# Tuning a nanobody against holo-[acyl-carrier-protein] synthase

Target, holo-[acyl-carrier-protein] synthase from Eubacteriales: MIRGIGIDLLETERIRAALERPGFREKYYTAAELALSPRQLANNFAVKEAVAKAFGFGFRYFGPVEIEVLRDAAGKPYVRLHGRAGKMALRLRIKKVHVSLSDTERHIMAAAVMER

Starting nanobody: QVQLVESGGGLVQAGGSLRLSCAASGFTFNILPYWWYRQAPGKEREWVAAINVGTGSTWYADSVKGRFTISRDNAKNTVYLQMNSLKPEDTAVYYCNVVRKRSYRYASSYWGQGTQVTVSA

Here is the predicted structure of the unmutated complex.
Amino acid sequence: MIRGIGIDLLETERIRAALERPGFREKYYTAAELALSPRQLANNFAVKEAVAKAFGFGFRYFGPVEIEVLRDAAGKPYVRLHGRAGKMALRLRIKKVHVSLSDTERHIMAAAVMER
Amino acid sequence: QVQLVESGGGLVQAGGSLRLSCAASGFTFNILPYWWYRQAPGKEREWVAAINVGTGSTWYADSVKGRFTISRDNAKNTVYLQMNSLKPEDTAVYYCNVVRKRSYRYASSYWGQGTQVTVSA
Repeated sequence: MIRGIGIDLLETERIRAALERPGFREKYYTAAELALSPRQLANNFAVKEAVAKAFGFGFRYFGPVEIEVLRDAAGKPYVRLHGRAGKMALRLRIKKVHVSLSDTERHIMAAAVMER
Repeated sequence: QVQLVESGGGLVQAGGSLRLSCAASGFTFNILPYWWYRQAPGKEREWVAAINVGTGSTWYADSVKGRFTISRDNAKNTVYLQMNSLKPEDTAVYYCNVVRKRSYRYASSYWGQGTQVTVSA
């Protein structure tokens, strides 16, 4: 049963510019995420936004750092929810959060599907 | 107490080279990502290069790709920035930075005092 769907489309340059500012990495990424490349960090931001849209609340009750985006052995993105984002997923009886992303030199697109 | 000390800056003619160092002290952790930033007069601080000192992976801003090389010496707790083919646009104070996460939410950001690089035409 699908509980929510989120899509985010971002200009790559906008996120690259944000990553160049001090303070952005500290606020939005977990320690495990900070080990990733700057391109992966930009892609992760789009995934975080797509997941927030799938919840339907944006970042009203939790921040982007609570939506951790990692890669499995095959390179596939997956999500771990922390803090209040994790508690919200339990409250909504969400069993799985599926994510996908695609990017070009100019754009990043992310999708999130929440399944009960 | 965590400290970062940049060194190796100076005055150089366009086309020249400099090697910057960032020496870390006050902790024994050597798997944190190190980032180089620079700030030109009248401009905001901007990212230049980064290294994951645990894996050795490196990343560069487009403006410096092919000219700058970031590297590490984990035994000395030091990160280097080799700057070749310098341009007047590279004139800035260069800072190294480490972010230490105490939890998934809370971070401490550590900056050095910076080292001046001046590239004359």

The site is mostly helical. The target offers nonpolar side chains (Ala31, Leu34, Ala35, Pro38, Leu41, Val65), charged ones (Glu20, Arg25, Glu26) and loop residues such as Leu36, Ser37 and His82. Numbering runs sequentially along each chain, with no antibody scheme.

All structures and binding outcomes here are computed, with no experiment behind them. Each variant is compared with the parent, meaning the best design so far.

## 1. Y104E

The binder's Tyr104, in CDR3, rests against target Val65, Glu66 and His82. One would expect the Y104E variant to bind far more weakly than the parent, so the swap is dropped. No reliable pose emerges. Trading an aromatic ring for a negative charge near target Glu66 is a plausible cause.

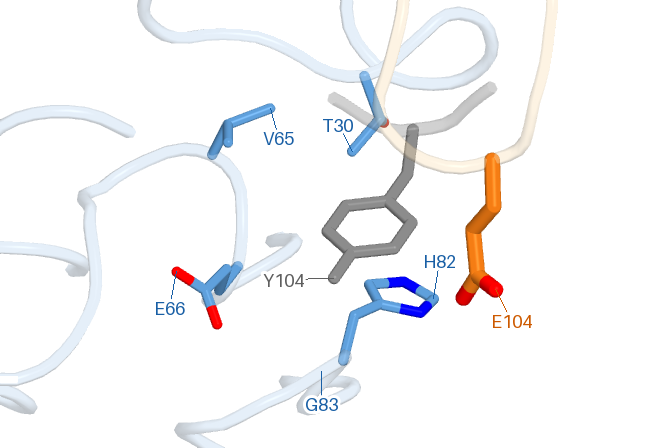
Y104E laid onto the parent's pose, with the old side chain gray, the new one orange, and target residues including Val65, Glu66 and His82 blue. The close-ups each come from a single predicted structure, whose polar contacts are dashed; the text follows the consensus of the predictions, so the two can differ.

## 2. N52I/Y104D

In CDR2, Asn52 hydrogen-bonds to the backbone of target Ala35, while binder Tyr104 has the contacts just described. Introducing N52I/Y104D sharply lowers predicted affinity, and the parent stays. The binder cannot be placed with confidence. Isoleucine has no side-chain hydrogen bond to offer and aspartate again brings acid near target Glu66, so either could be responsible.

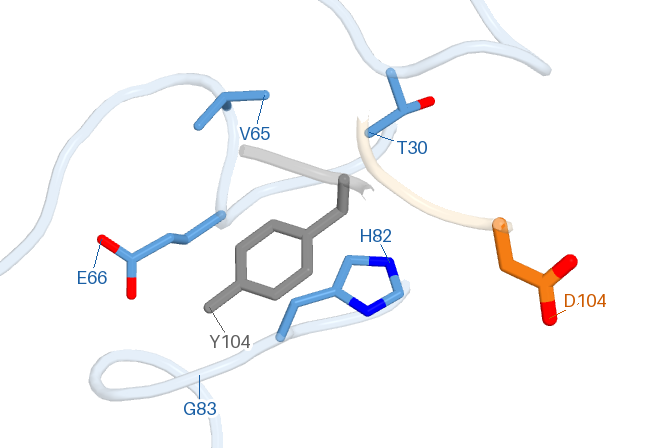
Y104D laid onto the parent's pose, near target Val65, Glu66 and His82.

## 3. V99I/R105K

Both positions are in CDR3: Val99 touches target Glu26 and Leu34, and Arg105 sits near the like-charged target Arg84. Bearing V99I/R105K, the binder is predicted to bind more strongly, and it becomes the parent.

Ile99 keeps valine's contacts and also reaches target Arg25, while Lys105 only grazes target Glu26. Extra packing or reduced repulsion could explain the gain, but the pair cannot be separated.

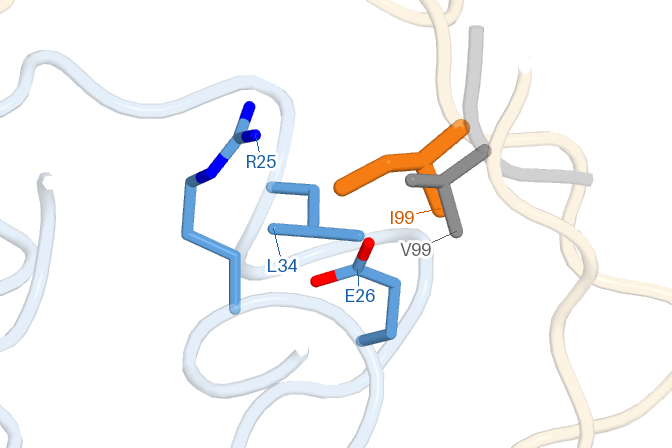
V99I beside target Arg25, Glu26 and Leu34.

## 4. Y104K

In this parent, the binder's Tyr104 lies against target His82. Adding Y104K is expected to make binding much weaker, so tyrosine stays. There is no trustworthy pose to inspect. Since both charges have now fared badly, losing the ring probably matters more in this setting than the sign of the charge.

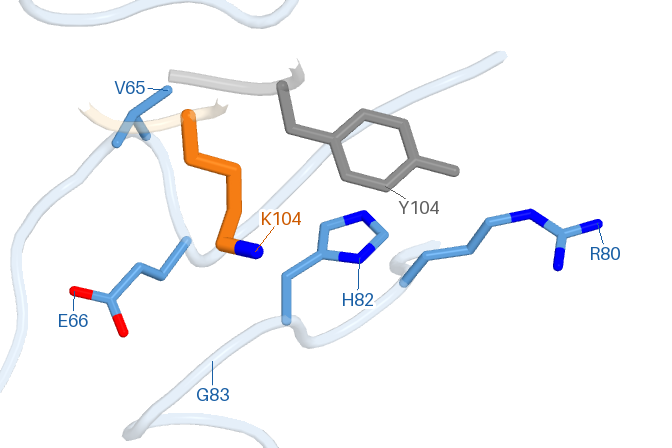
Y104K with target Val65, Glu66, Arg80 and His82.

## 5. N97R

Asn97, at the base of CDR3, hydrogen-bonds to target Arg25. In the prediction, N97R renders the binder far less sticky, and it is discarded. The complex has no well-defined arrangement. The likely trouble is that a small, neutral partner for the target's arginine becomes a long side chain that repels it.

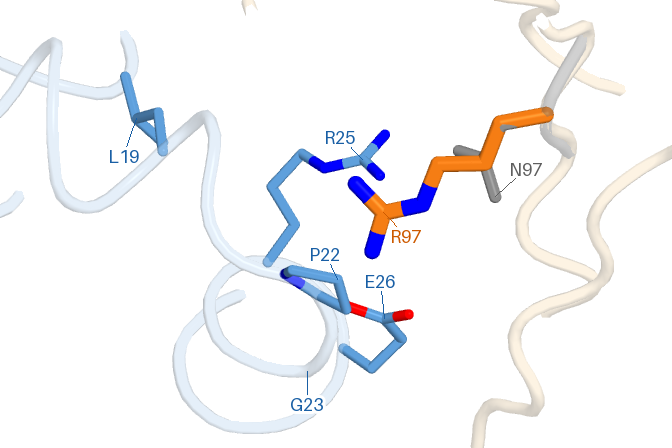
N97R laid onto the parent's pose, near target Pro22, Arg25 and Glu26.

## 6. P33N/N52E/W59D

Pro33 in CDR1 contacts target Leu34 and Ala35. In CDR2, Asn52 now just brushes target Ala35, and Trp59 covers target Ser37 and Pro38. When you put in P33N/N52E/W59D, predicted affinity falls steeply, and none of the swaps is kept. No dependable pose results. Polar and charged groups presumably suit this largely nonpolar patch poorly, though no single swap can be blamed.

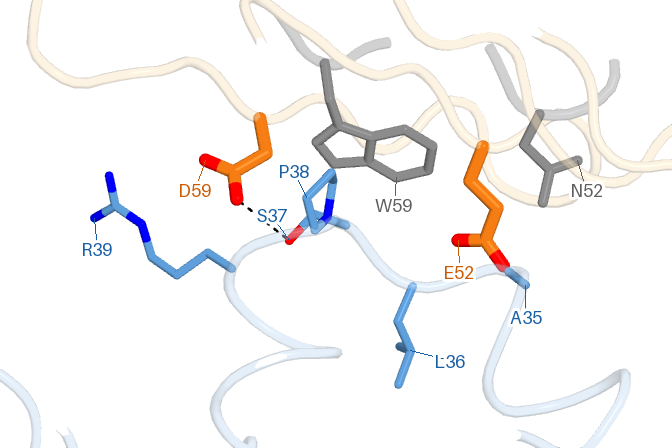
W59D and N52E along target Ala35 through Arg39.

## 7. N97S/Y104V/K105R

Within CDR3, Asn97 bonds to target Arg25, Tyr104 leans on target His82, and Lys105 skims target Glu26. One would expect this variant to bind much more weakly, and the parent stands. Its placement is uncertain. The shorter serine and valine may fail to reach the old partners, and the restored arginine may bring back repulsion.

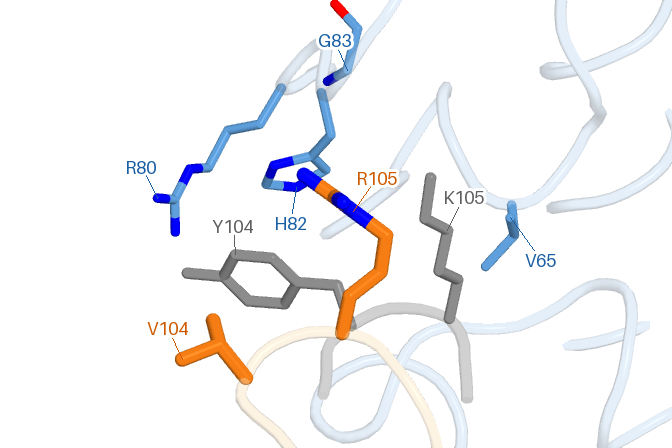
Y104V and K105R laid onto the parent's pose, near target Val65, Arg80 and His82.

## 8. I99T

The binder's Ile99 nestles against target Arg25, Glu26 and Leu34. Introducing I99T greatly lowers computed affinity, so isoleucine stays. No convincing pose appears. Threonine is branched like valine and isoleucine but carries a hydroxyl, which suggests that this position needs nonpolar surface as well as shape.

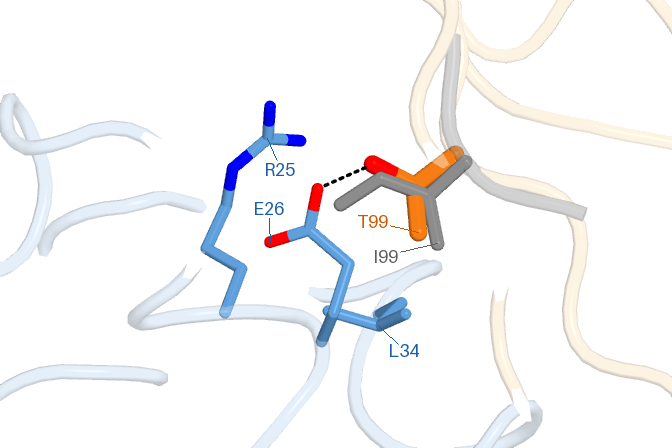
I99T beside target Arg25, Glu26 and Leu34.

## 9. P33V

In CDR1, Pro33 sits on target Leu34 and Ala35. With P33V, the binder is predicted to bind more strongly, and the swap is carried forward. Val33 contacts only target Ala35, so the contacts do not explain the gain. Releasing proline's backbone constraint might let the neighboring residues settle better.

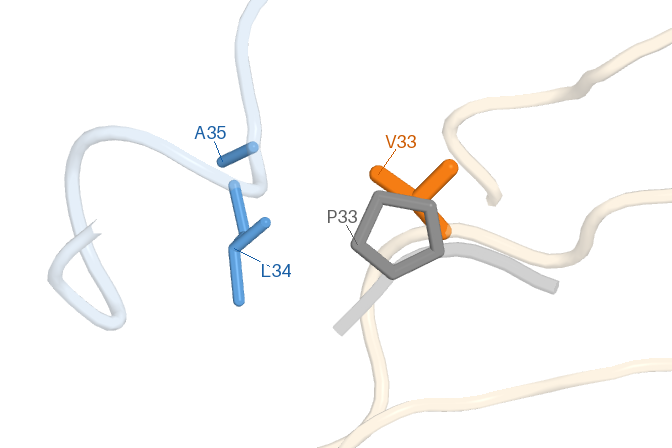
P33V next to target Leu34 and Ala35.

## 10. N52Y

In the new parent, Asn52 of CDR2 hydrogen-bonds to the backbone of target Ala35. Adding N52Y is predicted to make binding far weaker, and asparagine is retained.

Tyr52 finds no lasting contact. CDR3 suffers too: Ile99 loses its packing on target Glu26, Lys101 its bond to that residue's backbone, and Tyr104 its contact with target Val65. The bulky ring probably cannot fit where the small amide does and nudges the binder out of position.

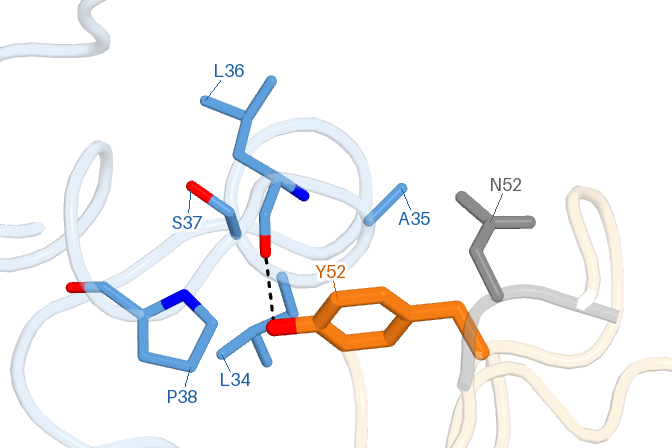
N52Y along target Leu34 through Pro38.

## 11. K101H/Y104F/S109T

CDR3's Lys101 hydrogen-bonds to the target backbone at Glu26 and Tyr29 and lies across target Thr30, Ala31 and Leu34. Binder Tyr104 meets target Val65, Glu66 and His82, and binder Ser109 hydrogen-bonds to target Glu26.

As modelled, K101H/Y104F/S109T leaves the binder much less sticky, and it is set aside. No pose is reliable. Histidine's shorter reach is a reasonable suspect, but the milder-looking swaps cannot be cleared.

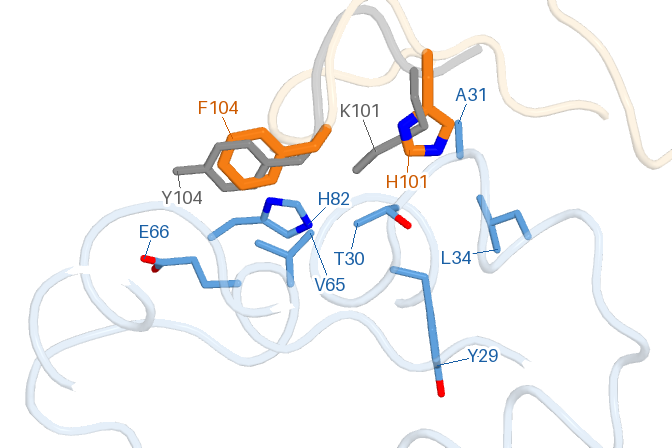
K101H and Y104F with target Tyr29, Ala31, Leu34, Val65 and His82.

## 12. W35Y/Y104K/K105L

Trp35 in CDR1 presses on target Arg25. In CDR3, Tyr104 touches target Val65, Glu66 and His82, while Lys105 has no stable partner. When you put in W35Y/Y104K/K105L, predicted affinity rises, making this the parent.

The pose shifts. Tyr35 now meets target Pro38, and Lys104 makes no persistent contact. Leu105 rests on target His82 and forms a backbone-to-backbone hydrogen bond with target Ala31. Binder Leu32 and Tyr106 pick up target Ala31 and Val65, respectively. There are costs: binder Ile99 leaves target Arg25 and Glu26, binder Lys101 loses its bond to the Glu26 backbone, and binder Asp62 approaches the like-charged target Glu105.

Y104K alone is very damaging in variant 4. It is probably tolerated here because its neighbors take over the tyrosine's work on target Val65 and His82.

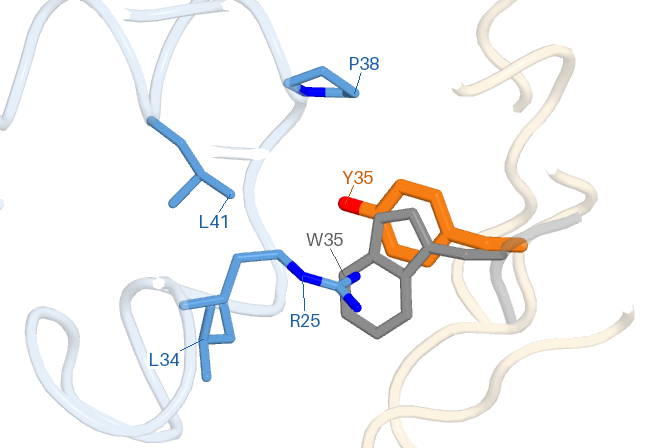
W35Y among target Arg25, Leu34, Pro38 and Leu41.

## 13. G54S/R100K/S108E

Gly54 in CDR2 and Arg100 in CDR3 have no consistent target contact, and CDR3's Ser108 only grazes target Glu26. One would expect this variant to bind more weakly than the parent, which is kept. Ser54 and Lys100 remain unengaged and Glu108 still grazes the same residue, so the contacts offer no clear explanation.

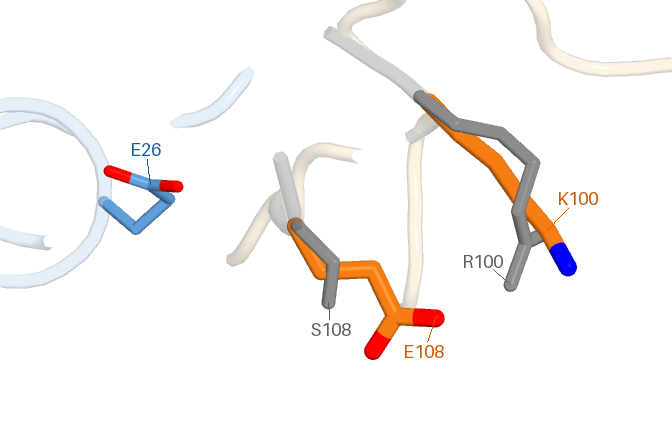
S108E and R100K with target Glu26.

## 14. Y35M/N52A/L105R

Binder Tyr35 contacts target Pro38, binder Asn52 bonds to the backbone of target Ala35, and binder Leu105 engages target Ala31 and His82. Introducing Y35M/N52A/L105R lowers predicted affinity by a wide margin, and the parent is unchanged.

Met35 moves onto target Arg25, and Ala52 scarcely reaches target Ala35. Arg105 keeps leucine's contacts and adds a hydrogen bond to target His82, while binder Arg45 and Trp111 gain target Pro22. However, binder Tyr37 and Asn97 lose their hydrogen bonds to target Arg25. Binder Glu46 also nears target Glu20, although the like-charge pairing at binder Asp62 disappears. The lost hydrogen bonds plausibly outweigh the new contacts.

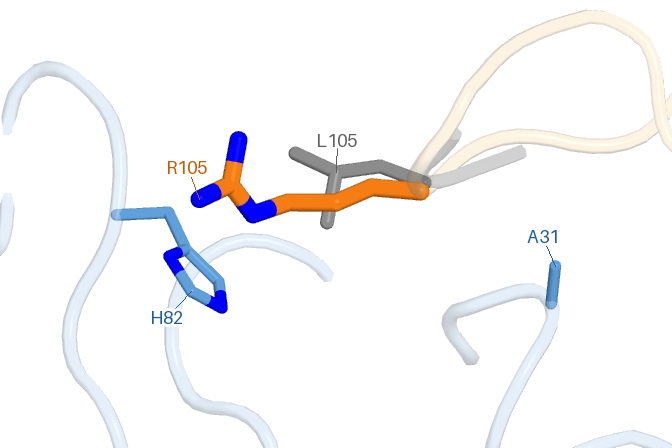
L105R beside target Ala31 and His82.

## 15. V33K/Y35M/Y106K

The binder's Val33, Tyr35 and Tyr106 rest on target Ala35, Pro38 and Val65, respectively. Bearing V33K/Y35M/Y106K, it is predicted to bind far less strongly, and the swaps are dropped.

Lys33 still touches target Ala35 and adds hydrogen bonds to the target backbone at Leu34 and Leu36. But Met35 only brushes target Arg25, Lys106 only brushes target Ala31, and binder Trp59 loses target Leu36. The added bonds apparently cannot make up for the lost aromatic packing.

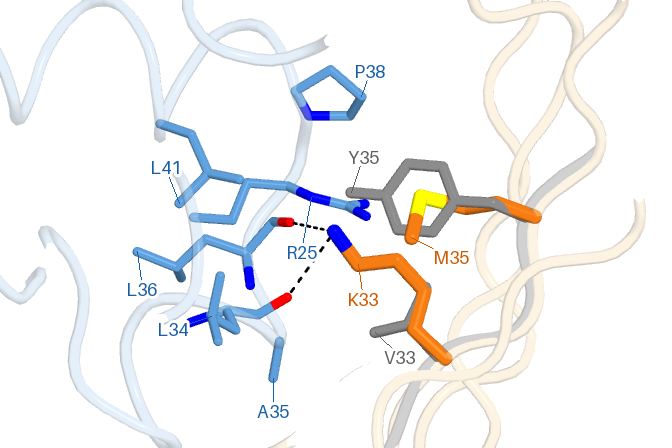
V33K and Y35M with target Arg25, Leu34, Ala35, Leu36 and Pro38.

## 16. S108E

Ser108 in CDR3 makes glancing contact with target Glu26. Adding S108E alone is expected to make binding much weaker, so the parent stays. Glu108 has no stable contact, and binder Asp62 moves away from target Glu105. Neither change explains so large a drop. Repulsion from target Glu26 is possible, but it would have to depend on the surrounding sequence.

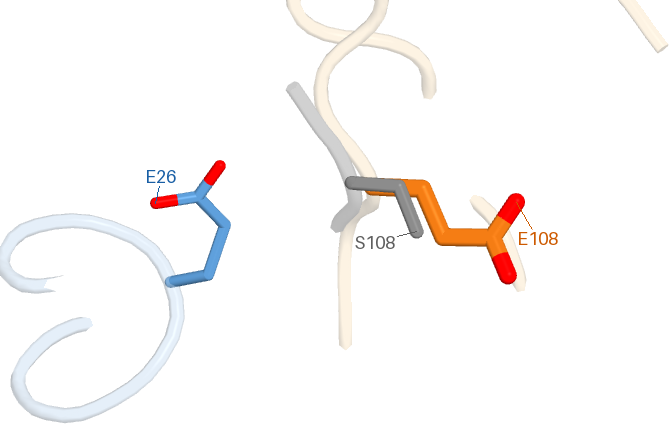
S108E with target Glu26.

## 17. F29S/R100K/S108E

Phe29 in CDR1 and Arg100 in CDR3 hold no steady contact with the target, and binder Ser108 skims target Glu26. In the prediction, F29S/R100K/S108E renders the binder stickier, and all three swaps are kept.

Ser29 and Lys100 remain unengaged, Glu108 just reaches target Glu26, and binder Tyr37 loses its contact with target Glu20. None of that accounts for the gain. This variant differs from variant 13 only in carrying F29S instead of G54S, so an indirect effect on loop shape is conceivable.

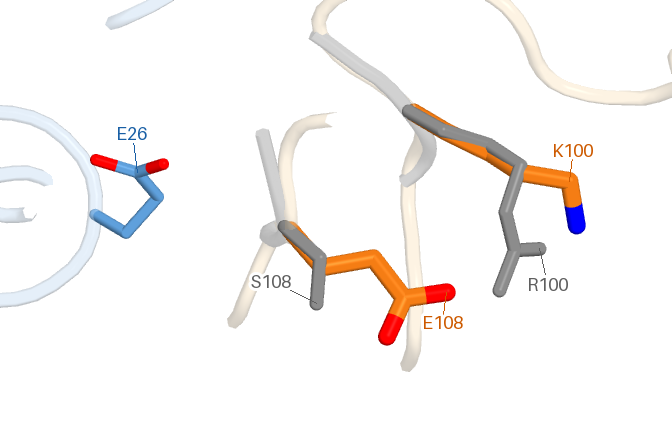
S108E and R100K shown with target Glu26.

## What this target wants

The best design is variant 17, which carries F29S/P33V/W35Y/V99I/R100K/Y104K/R105L/S108E relative to the start. It has a confidently modelled interface and is predicted to bind far better than the starting nanobody.

Final sequence: QVQLVESGGGLVQAGGSLRLSCAASGFTSNILVYYWYRQAPGKEREWVAAINVGTGSTWYADSVKGRFTISRDNAKNTVYLQMNSLKPEDTAVYYCNVIKKRSKLYAESYWGQGTQVTVSA

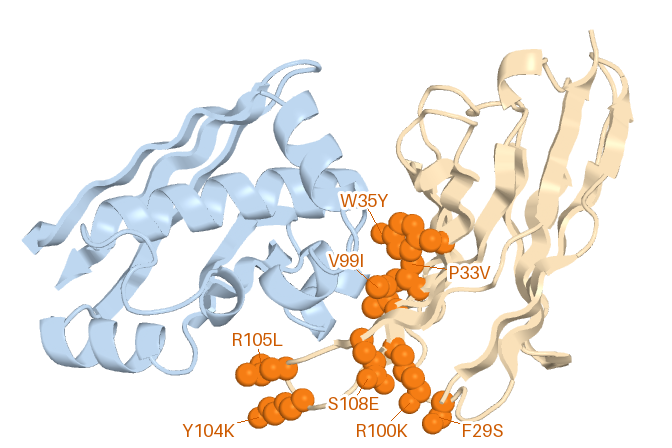
The whole final complex, with the target pale blue, the binder pale orange and the side chains that differ from the start as orange spheres.

The predictions favor nonpolar cover for the target's stretch from Ala31 to Pro38. On the binder, that means aliphatic Leu32, Val33, Ile99 and Ala107, with aromatic Tyr35, Trp47 and Trp59 around target Pro38. They also favor keeping target Val65 and His82 covered, either by binder Tyr104 or, in the shifted pose, by Leu105 and Tyr106.

The favored polar partners are neutral: binder Tyr37 and Asn97 for target Arg25, binder Ser109 for target Glu26, and the compact binder Asn52 for the backbone of target Ala35.

At binder positions, the predictions disfavor arginine at 97, threonine at 99, a bulky ring at 52, and charge at 104 unless neighbors replace its packing. Combinations that remove the rings at 35, 59 or 106 also fare badly. Glu108 is favored only alongside Ser29 and Lys100, so treat those three as a set.